# Substitutions in a nanobody directed at a putative bacterial metal chaperone

The surface that the nanobody covered on its target, a putative bacterial metal chaperone, comprised a helix, neighbouring strands and loops, with hydrophobic side chains lying among charged ones. All structures and effects on binding described here came from computational models of the complex, not from measurement.

Target sequence: MINNIEGFTSVSYETFEPFSLRKFQYFLDNQISQNVFRAKGILWFMESERKHIFHLSGKRFSLDDEEWTKEKSNKIVLIGKNLDHQTIKNQLSSCRFNSD

Starting nanobody: QVQLVESGGGSVQAGGSLRLSCAASGKTDLINGMGWFRQAPGKEREGVAALRLLDGSTYYADSVKGRFTVSLDNAKNTVYLQMNSLKPEDTALYYCAAPILSFGRYDDPEEYKYWGQGTQVTVSA

Modelled complex:
Amino acid sequence: MINNIEGFTSVSYETFEPFSLRKFQYFLDNQISQNVFRAKGILWFMESERKHIFHLSGKRFSLDDEEWTKEKSNKIVLIGKNLDHQTIKNQLSSCRFNSD
Amino acid sequence: QVQLVESGGGSVQAGGSLRLSCAASGKTDLINGMGWFRQAPGKEREGVAALRLLDGSTYYADSVKGRFTVSLDNAKNTVYLQMNSLKPEDTALYYCAAPILSFGRYDDPEEYKYWGQGTQVTVSA
């Protein structure tokens, strides 16, 4: 649900394609809006056999891992102020391993 | 998913040099660089030097700047720490470590997922 309070929103993205770790790192370094103050996700990287649990709070992140027990996918939610939802979804879609 | 193996530790007199190696094996495309940490008895583990693959950034602790150099041999999946002008204060167990993702806190052990077993460096006066 898009937050109806002015400026406060969340953006969800899901794909059943793996991410490239390098493309996701590029997203974190160069593209993620500074207005994002929290994120969480279950991440599938082509380079990894394991499920990765991603959290971002402010400028700190954590990445834990565990075994996959369900179908592999990427699911991430970003929370922030005045977020451009379509731009963020396009940026995340570009993290897919096989994207152009 | 990644194993790291350090080598090259040993004993040397003050003013001497050593070169540490950290060889990565396994799913090495999973890691975005390599960092070196050290821990002396009774002290906290501290970041020494690091190199990030994505942009080539390097980090050096103030205590080792100008004396230590980190470098990479991509063909061998190996990172080196060249330690020159060694001092007794450099005596420690040296670990290499590798991150999966990084937010640029090169000296923070929490950014590193994979760790080697350590190699001892002893510098006598």

Residues were numbered sequentially along each chain, without an antibody numbering scheme. Initially, CDR3 lay against the target's hydrophobic residues and formed salt bridges with its R60 and D65. CDR1 met target R22 and the E47–E49 loop, while CDR2 reached target D29. Each candidate was made from the running best and compared with it.

## 1. L101F

L101F, in CDR3, was predicted to destabilize the complex severely. The leucine had nestled among target L21, F24, Q25, L28, F54, F61 and L63, whereas phenylalanine yielded no reliable pose. Both are hydrophobic, so the pocket probably could not accommodate the larger, rigid ring.

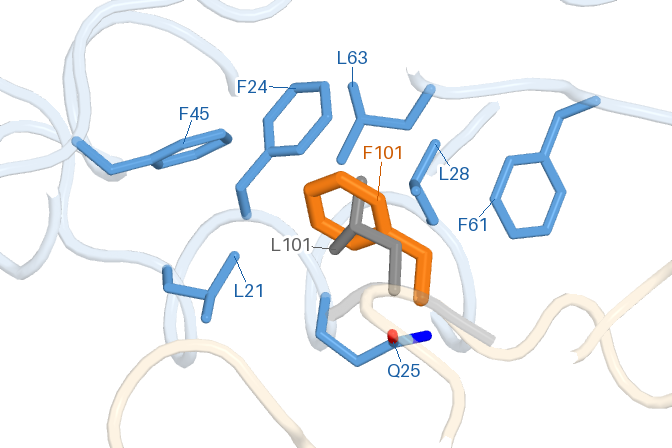
L101F among target L21, F24, F61 and L63, with the old side chain gray, the new one orange and target residues blue. Each close-up shows one of several predicted models, with close polar atoms joined by dashes; some don't hold up in repeat predictions, and the text doesn't count them.

## 2. S102A, F103Y, E111L

With S102A, F103Y and E111L in CDR3, the candidate ranked better and became the running best. A102 preserved the backbone hydrogen bond to target Q25, and Y103 stayed against target L28, L56 and F61, though no longer K59. L111 rested on target F61, which the glutamate had only grazed. Elsewhere, binder N32 and L54 gained contacts with target Q25 and Y26, while binder Q1 disengaged. Better hydrophobic cover for F61 was a plausible benefit, but no substitution was isolated.

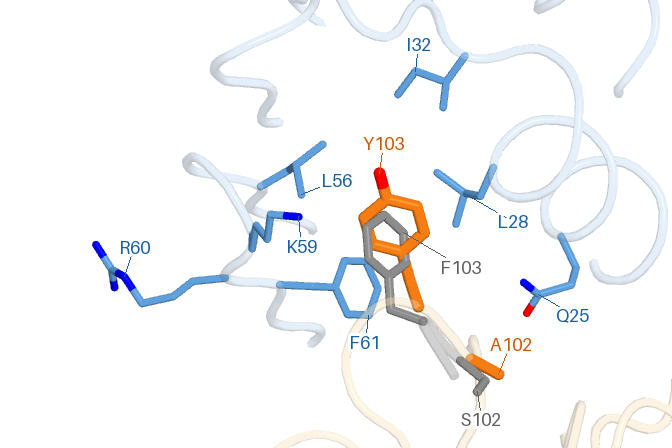
F103Y and S102A with target Q25, L28, L56 and F61.

## 3. D29E, I31L, R52N

Combining D29E and I31L in CDR1 with R52N in CDR2 gave a far poorer predicted binder. Binder E29 still touched target E47 but lost the backbone hydrogen bond to target R22; L31 kept its own. The salt bridge from binder R52 to target D29 became a hydrogen bond from N52, and binder L54 left target Y26. These losses may have contributed, though their shares could not be separated.

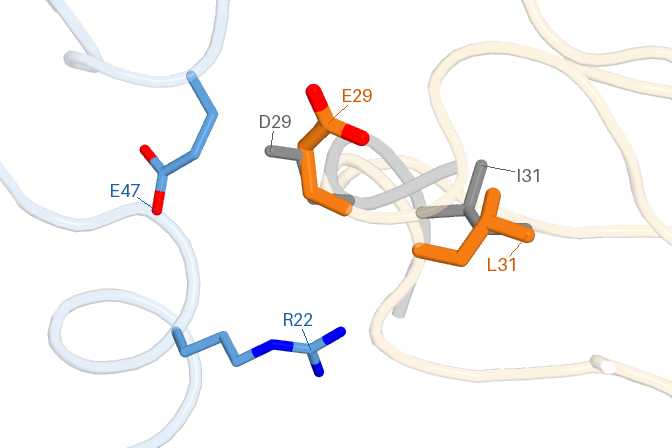
D29E and I31L beside target R22 and E47.

## 4. L30G, N32R, L101R, A102I

L30G and N32R in CDR1, with L101R and A102I in CDR3, ranked far worse. No dependable pose emerged. Previously, L30 had leaned on target E47 and S48, N32 had hydrogen-bonded to target R22, and A102 had bonded to target Q25. Arginine would bring charge into the hydrophobic pocket around binder 101, one likely liability among several.

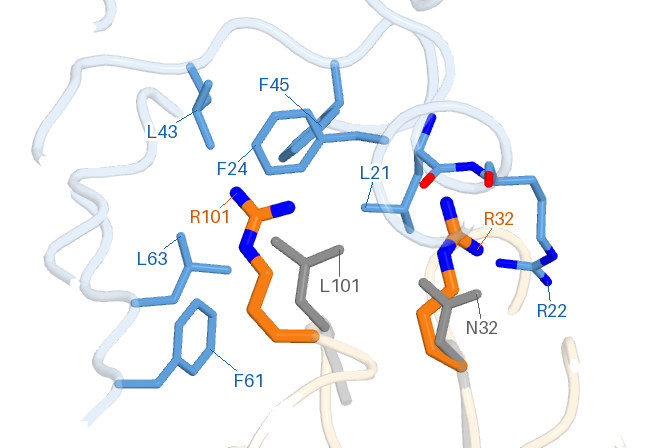
L101R and N32R laid onto the earlier pose, near target L21, R22, F24 and F61.

## 5. I31V, I100R, L101R, A102Y

The set I31V, I100R, L101R and A102Y was predicted to destabilize the complex greatly. The nanobody could not be placed with confidence. I100 and L101 had together covered target L21 and L63, and adjacent arginines presumably suited that nonpolar surface poorly. The effects of V31 and Y102, at positions that had bonded through their backbones, remained unresolved.

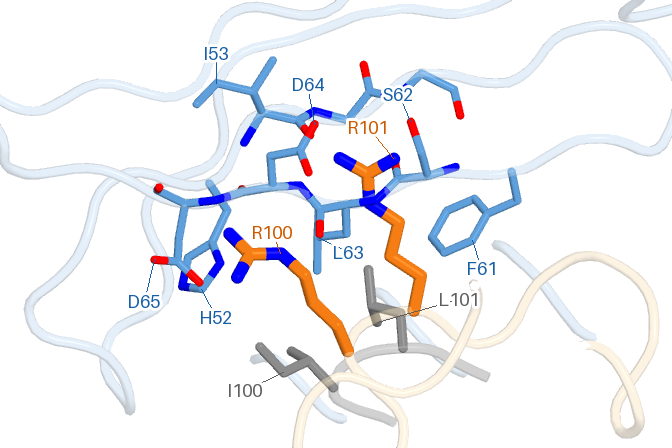
L101R and I100R laid onto the earlier pose, near target F54, F61, L63 and D65.

## 6. D29F, L54I, L101F

A far poorer predicted binder resulted from D29F, L54I and L101F, which left the pose uncertain. Binder D29 had contacted target R22 and E47, and L54, in CDR2, had lain against target Q25 and Y26. L101F had been highly unfavorable alone and could have sufficed here, so little was learned about the other substitutions.

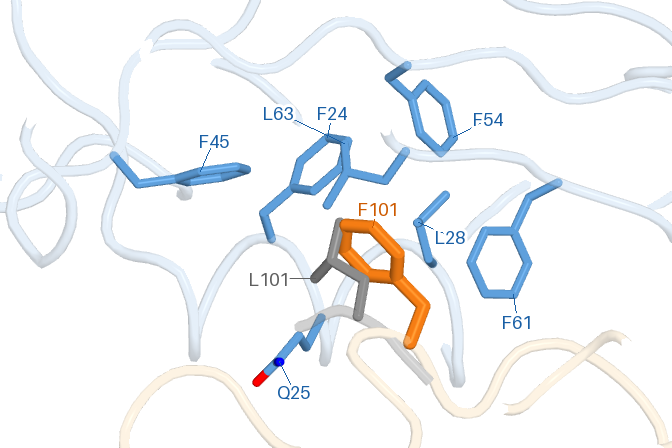
L101F with target F24, L28, F45, F61 and L63.

## 7. D29E, R52N, L54G, P99L

D29E, R52N, L54G and P99L together were predicted to stabilize the complex, and all were carried forward. As in candidate 3, binder E29 lost the backbone bond to target R22, and N52 replaced a salt bridge to target D29 with a hydrogen bond. G54 gave up contact with target Q25 and Y26 and only brushed R22. Position 99, in CDR3, had no persistent target contact before or after.

These contacts did not explain the gain. Introducing glycine and removing proline both loosen the backbone, which might have let the loops settle differently.

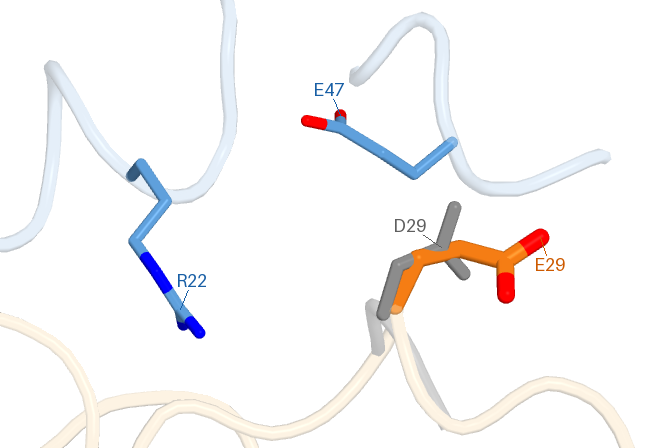
D29E next to target R22 and E47.

## 8. L53I, L101R, Y103D, L111V

The candidate carrying L53I, L101R, Y103D and L111V ranked far worse, with no trustworthy pose. L53, in CDR2, had been marginal to the interface, but L101, Y103 and L111 had all converged on target F61. Charging the first two and shortening the third probably dismantled that hydrophobic cluster.

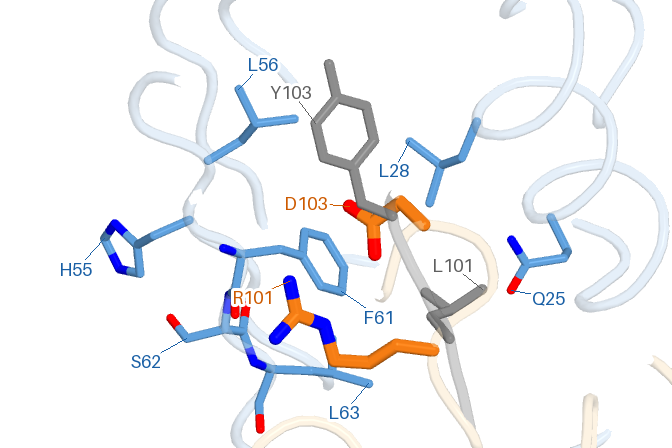
L101R and Y103D laid onto the earlier pose, near target L28, L56, F61 and L63.

## 9. A102G

A102G left the ranking essentially unchanged, and alanine was retained. Glycine maintained the backbone hydrogen bond to target Q25, suggesting that the methyl group contributed little. Binder Y106, also in CDR3, gained hydrogen bonds to target Q25 and D29 without a net benefit.

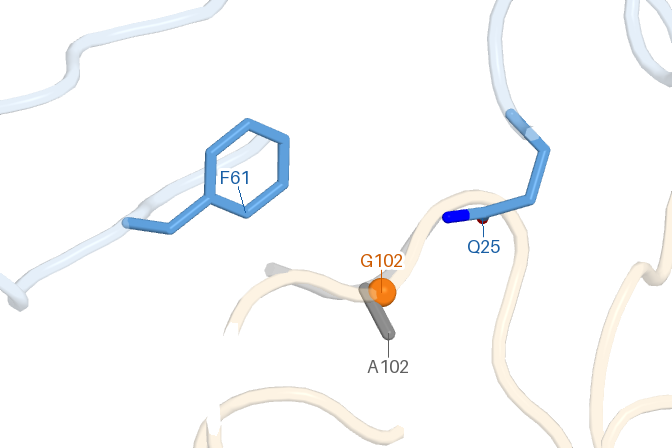
A102G with target Q25 and F61.

## 10. A102H

Substituting A102H produced a much poorer predicted binder. Histidine kept the backbone bond to target Q25 and added both a further hydrogen bond and close contact with it, so lost interactions did not account for the result. Since glycine and alanine were tolerated, the ring may have crowded the site or been costly to strip of water.

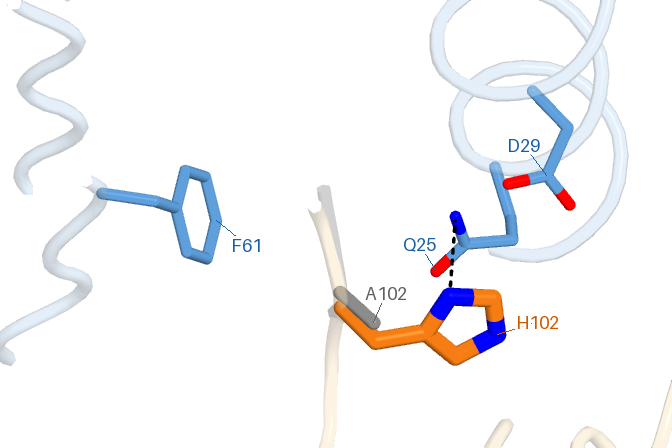
A102H near target Q25, D29 and F61.

## 11. I31L

I31L alone made a better predicted binder and was adopted into the running best. The backbone hydrogen bond to target R22 persisted. Binder N32 gained a hydrogen bond to the backbone of target L21, and Y106 gained one to target D29, while K27 lost its bond to the backbone of target E47.

The effect appeared indirect, perhaps because moving the side-chain branch away from the backbone adjusted CDR1. Candidate 3 had also combined L31 with E29 and N52 yet ranked far worse, implying that the benefit depended on G54, L99 or both.

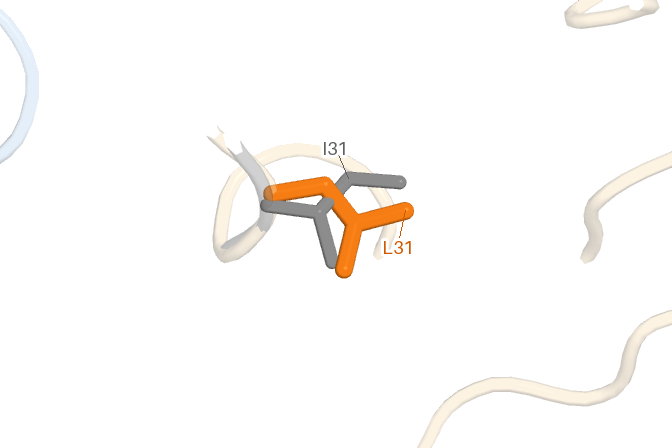
I31L, with no target residue close enough to be drawn.

## 12. N52S, Y103T, L111S

Introducing N52S, Y103T and L111S was predicted to destabilize the complex markedly. S52 no longer bonded to target D29, and binder Y106 also let go of that residue. T103 retained target F61 but lost L56, and S111 left F61. Binder L101 gained contact with target L28, but the smaller, polar replacements apparently lacked the reach to cover this surface.

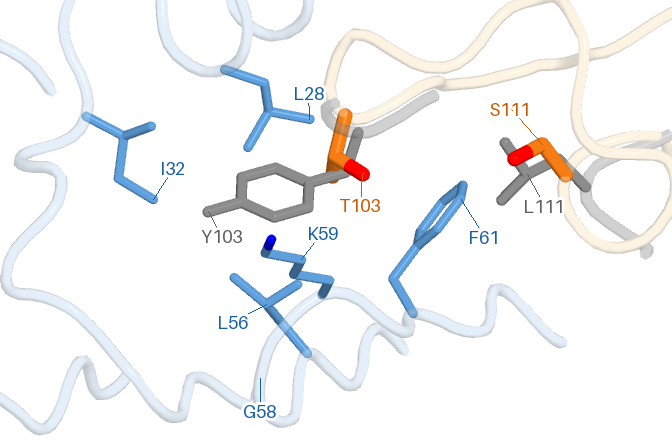
Y103T and L111S with target L28, L56 and F61.

## 13. K27M, L30M, L101K

With K27M and L30M in CDR1 and L101K in CDR3, the ranking was far worse and the pose unresolved. K27 had only skimmed target E47 and E49, and L30 had rested on E47 and S48. The likeliest cause was lysine's charge in the hydrophobic pocket, consistent with the L101R candidates, although the methionines were not tested separately.

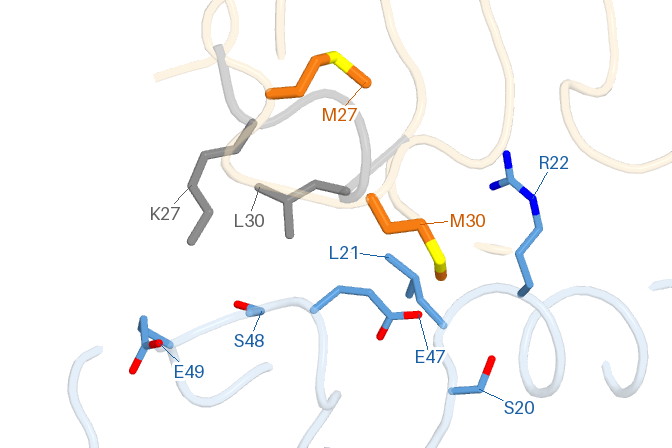
L30M and K27M laid onto the earlier pose, near target R22, E47, S48 and E49.

## 14. L31D, N32Q, G54Q, A102Q

L31D, N32Q, G54Q and A102Q yielded a far poorer predicted binder that lacked a credible pose. L31 had bonded to target R22, which G54 just reached, and N32 to both R22 and the L21 backbone. A longer amide at 32 might have disturbed that geometry, while glutamine at 102 added bulk where histidine had been unfavorable. Neither explanation was isolated.

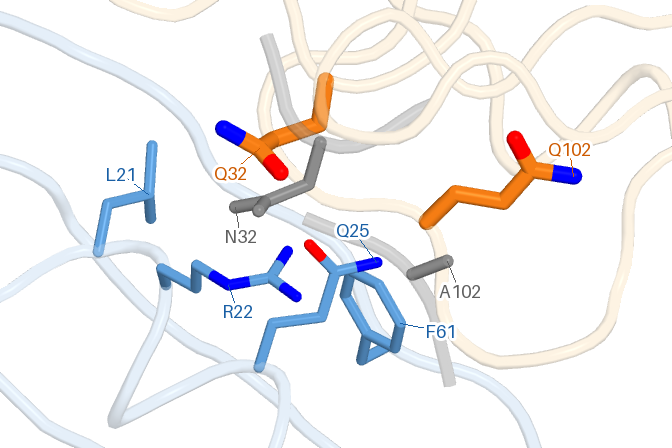
N32Q and A102Q with target L21, R22, Q25 and F61.

## 15. L53E

L53E, in CDR2, ranked worse. Leucine had made only glancing contact with target R22, whereas glutamate formed a salt bridge with it, so the contacts did not explain the decline. An exposed ion pair may have repaid too little for desolvation, or the leucine may have supported its own loop.

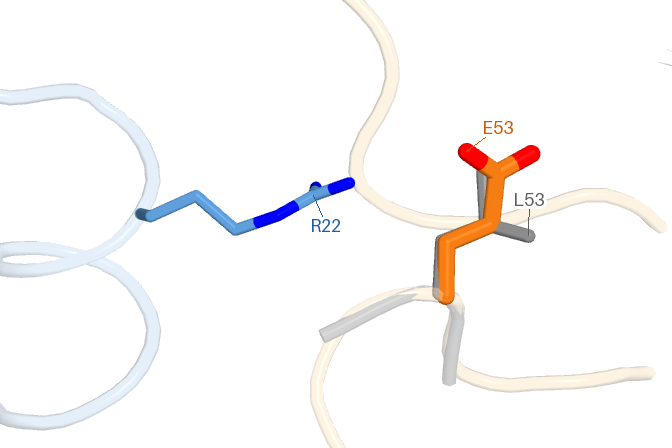
L53E beside target R22.

## 16. E29Y, L31I, A102T, Y103F

E29Y, L31I, A102T and Y103F were jointly predicted to destabilize the complex. Y29 still met target E47, and I31 and T102 kept their backbone bonds. F103 added target L28 and I32 to its contacts with L56 and F61. However, binder N32 lost its bond to target L21, and Y106 its bond to target D29. Both had appeared with I31L, so reversing that substitution plausibly contributed.

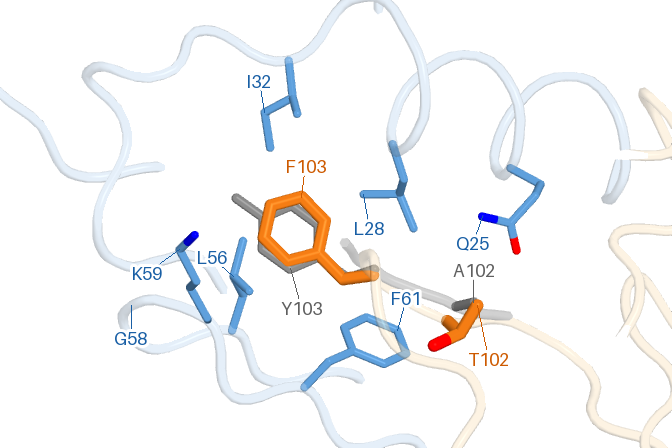
Y103F and A102T with target Q25, L28, I32, L56 and F61.

## The final design and the target's preferences

Candidate 11 was the overall best, ranking far better than the start with a confidently predicted interface. It carried D29E, I31L, R52N, L54G, P99L, S102A, F103Y and E111L.

Final nanobody: QVQLVESGGGSVQAGGSLRLSCAASGKTELLNGMGWFRQAPGKEREGVAALNLGDGSTYYADSVKGRFTVSLDNAKNTVYLQMNSLKPEDTALYYCAALILAYGRYDDPELYKYWGQGTQVTVSA

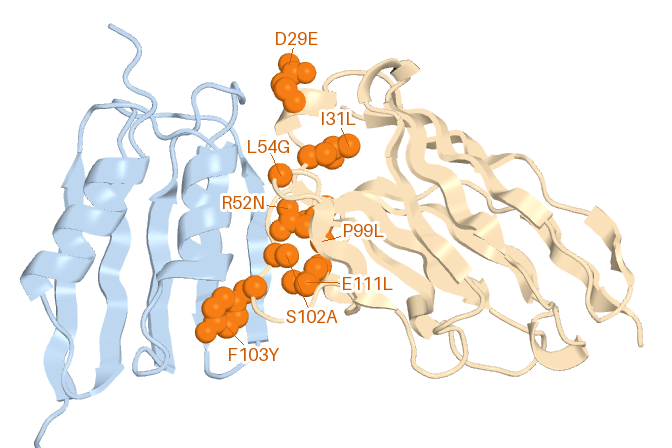
The whole final complex, with the target pale blue, the binder pale orange and side chains differing from the start shown as orange spheres.

The predictions favored a hydrophobic CDR3 anchor: leucine at binder 101, seated among target L21, F24, F45, F61 and L63, with I100 alongside. They also favored an aromatic residue at 103 and leucine at 111 covering target F61, although these were tested only in combinations. Position 102 suited alanine or glycine, leaving its backbone to engage target Q25.

Around this core, the favored design held target R22 through the L31 backbone and N32, target D29 through N52 and Y106, and target D65 through K113, while E29 and L30 lay against the E47 loop. The predictions argued against phenylalanine at 101, histidine at 102 and glutamate at 53 and, on evidence from combined substitutions, against charge at 101 or small polar residues at 103 and 111. They appeared to reward a close steric fit more consistently than an added hydrogen bond or salt bridge.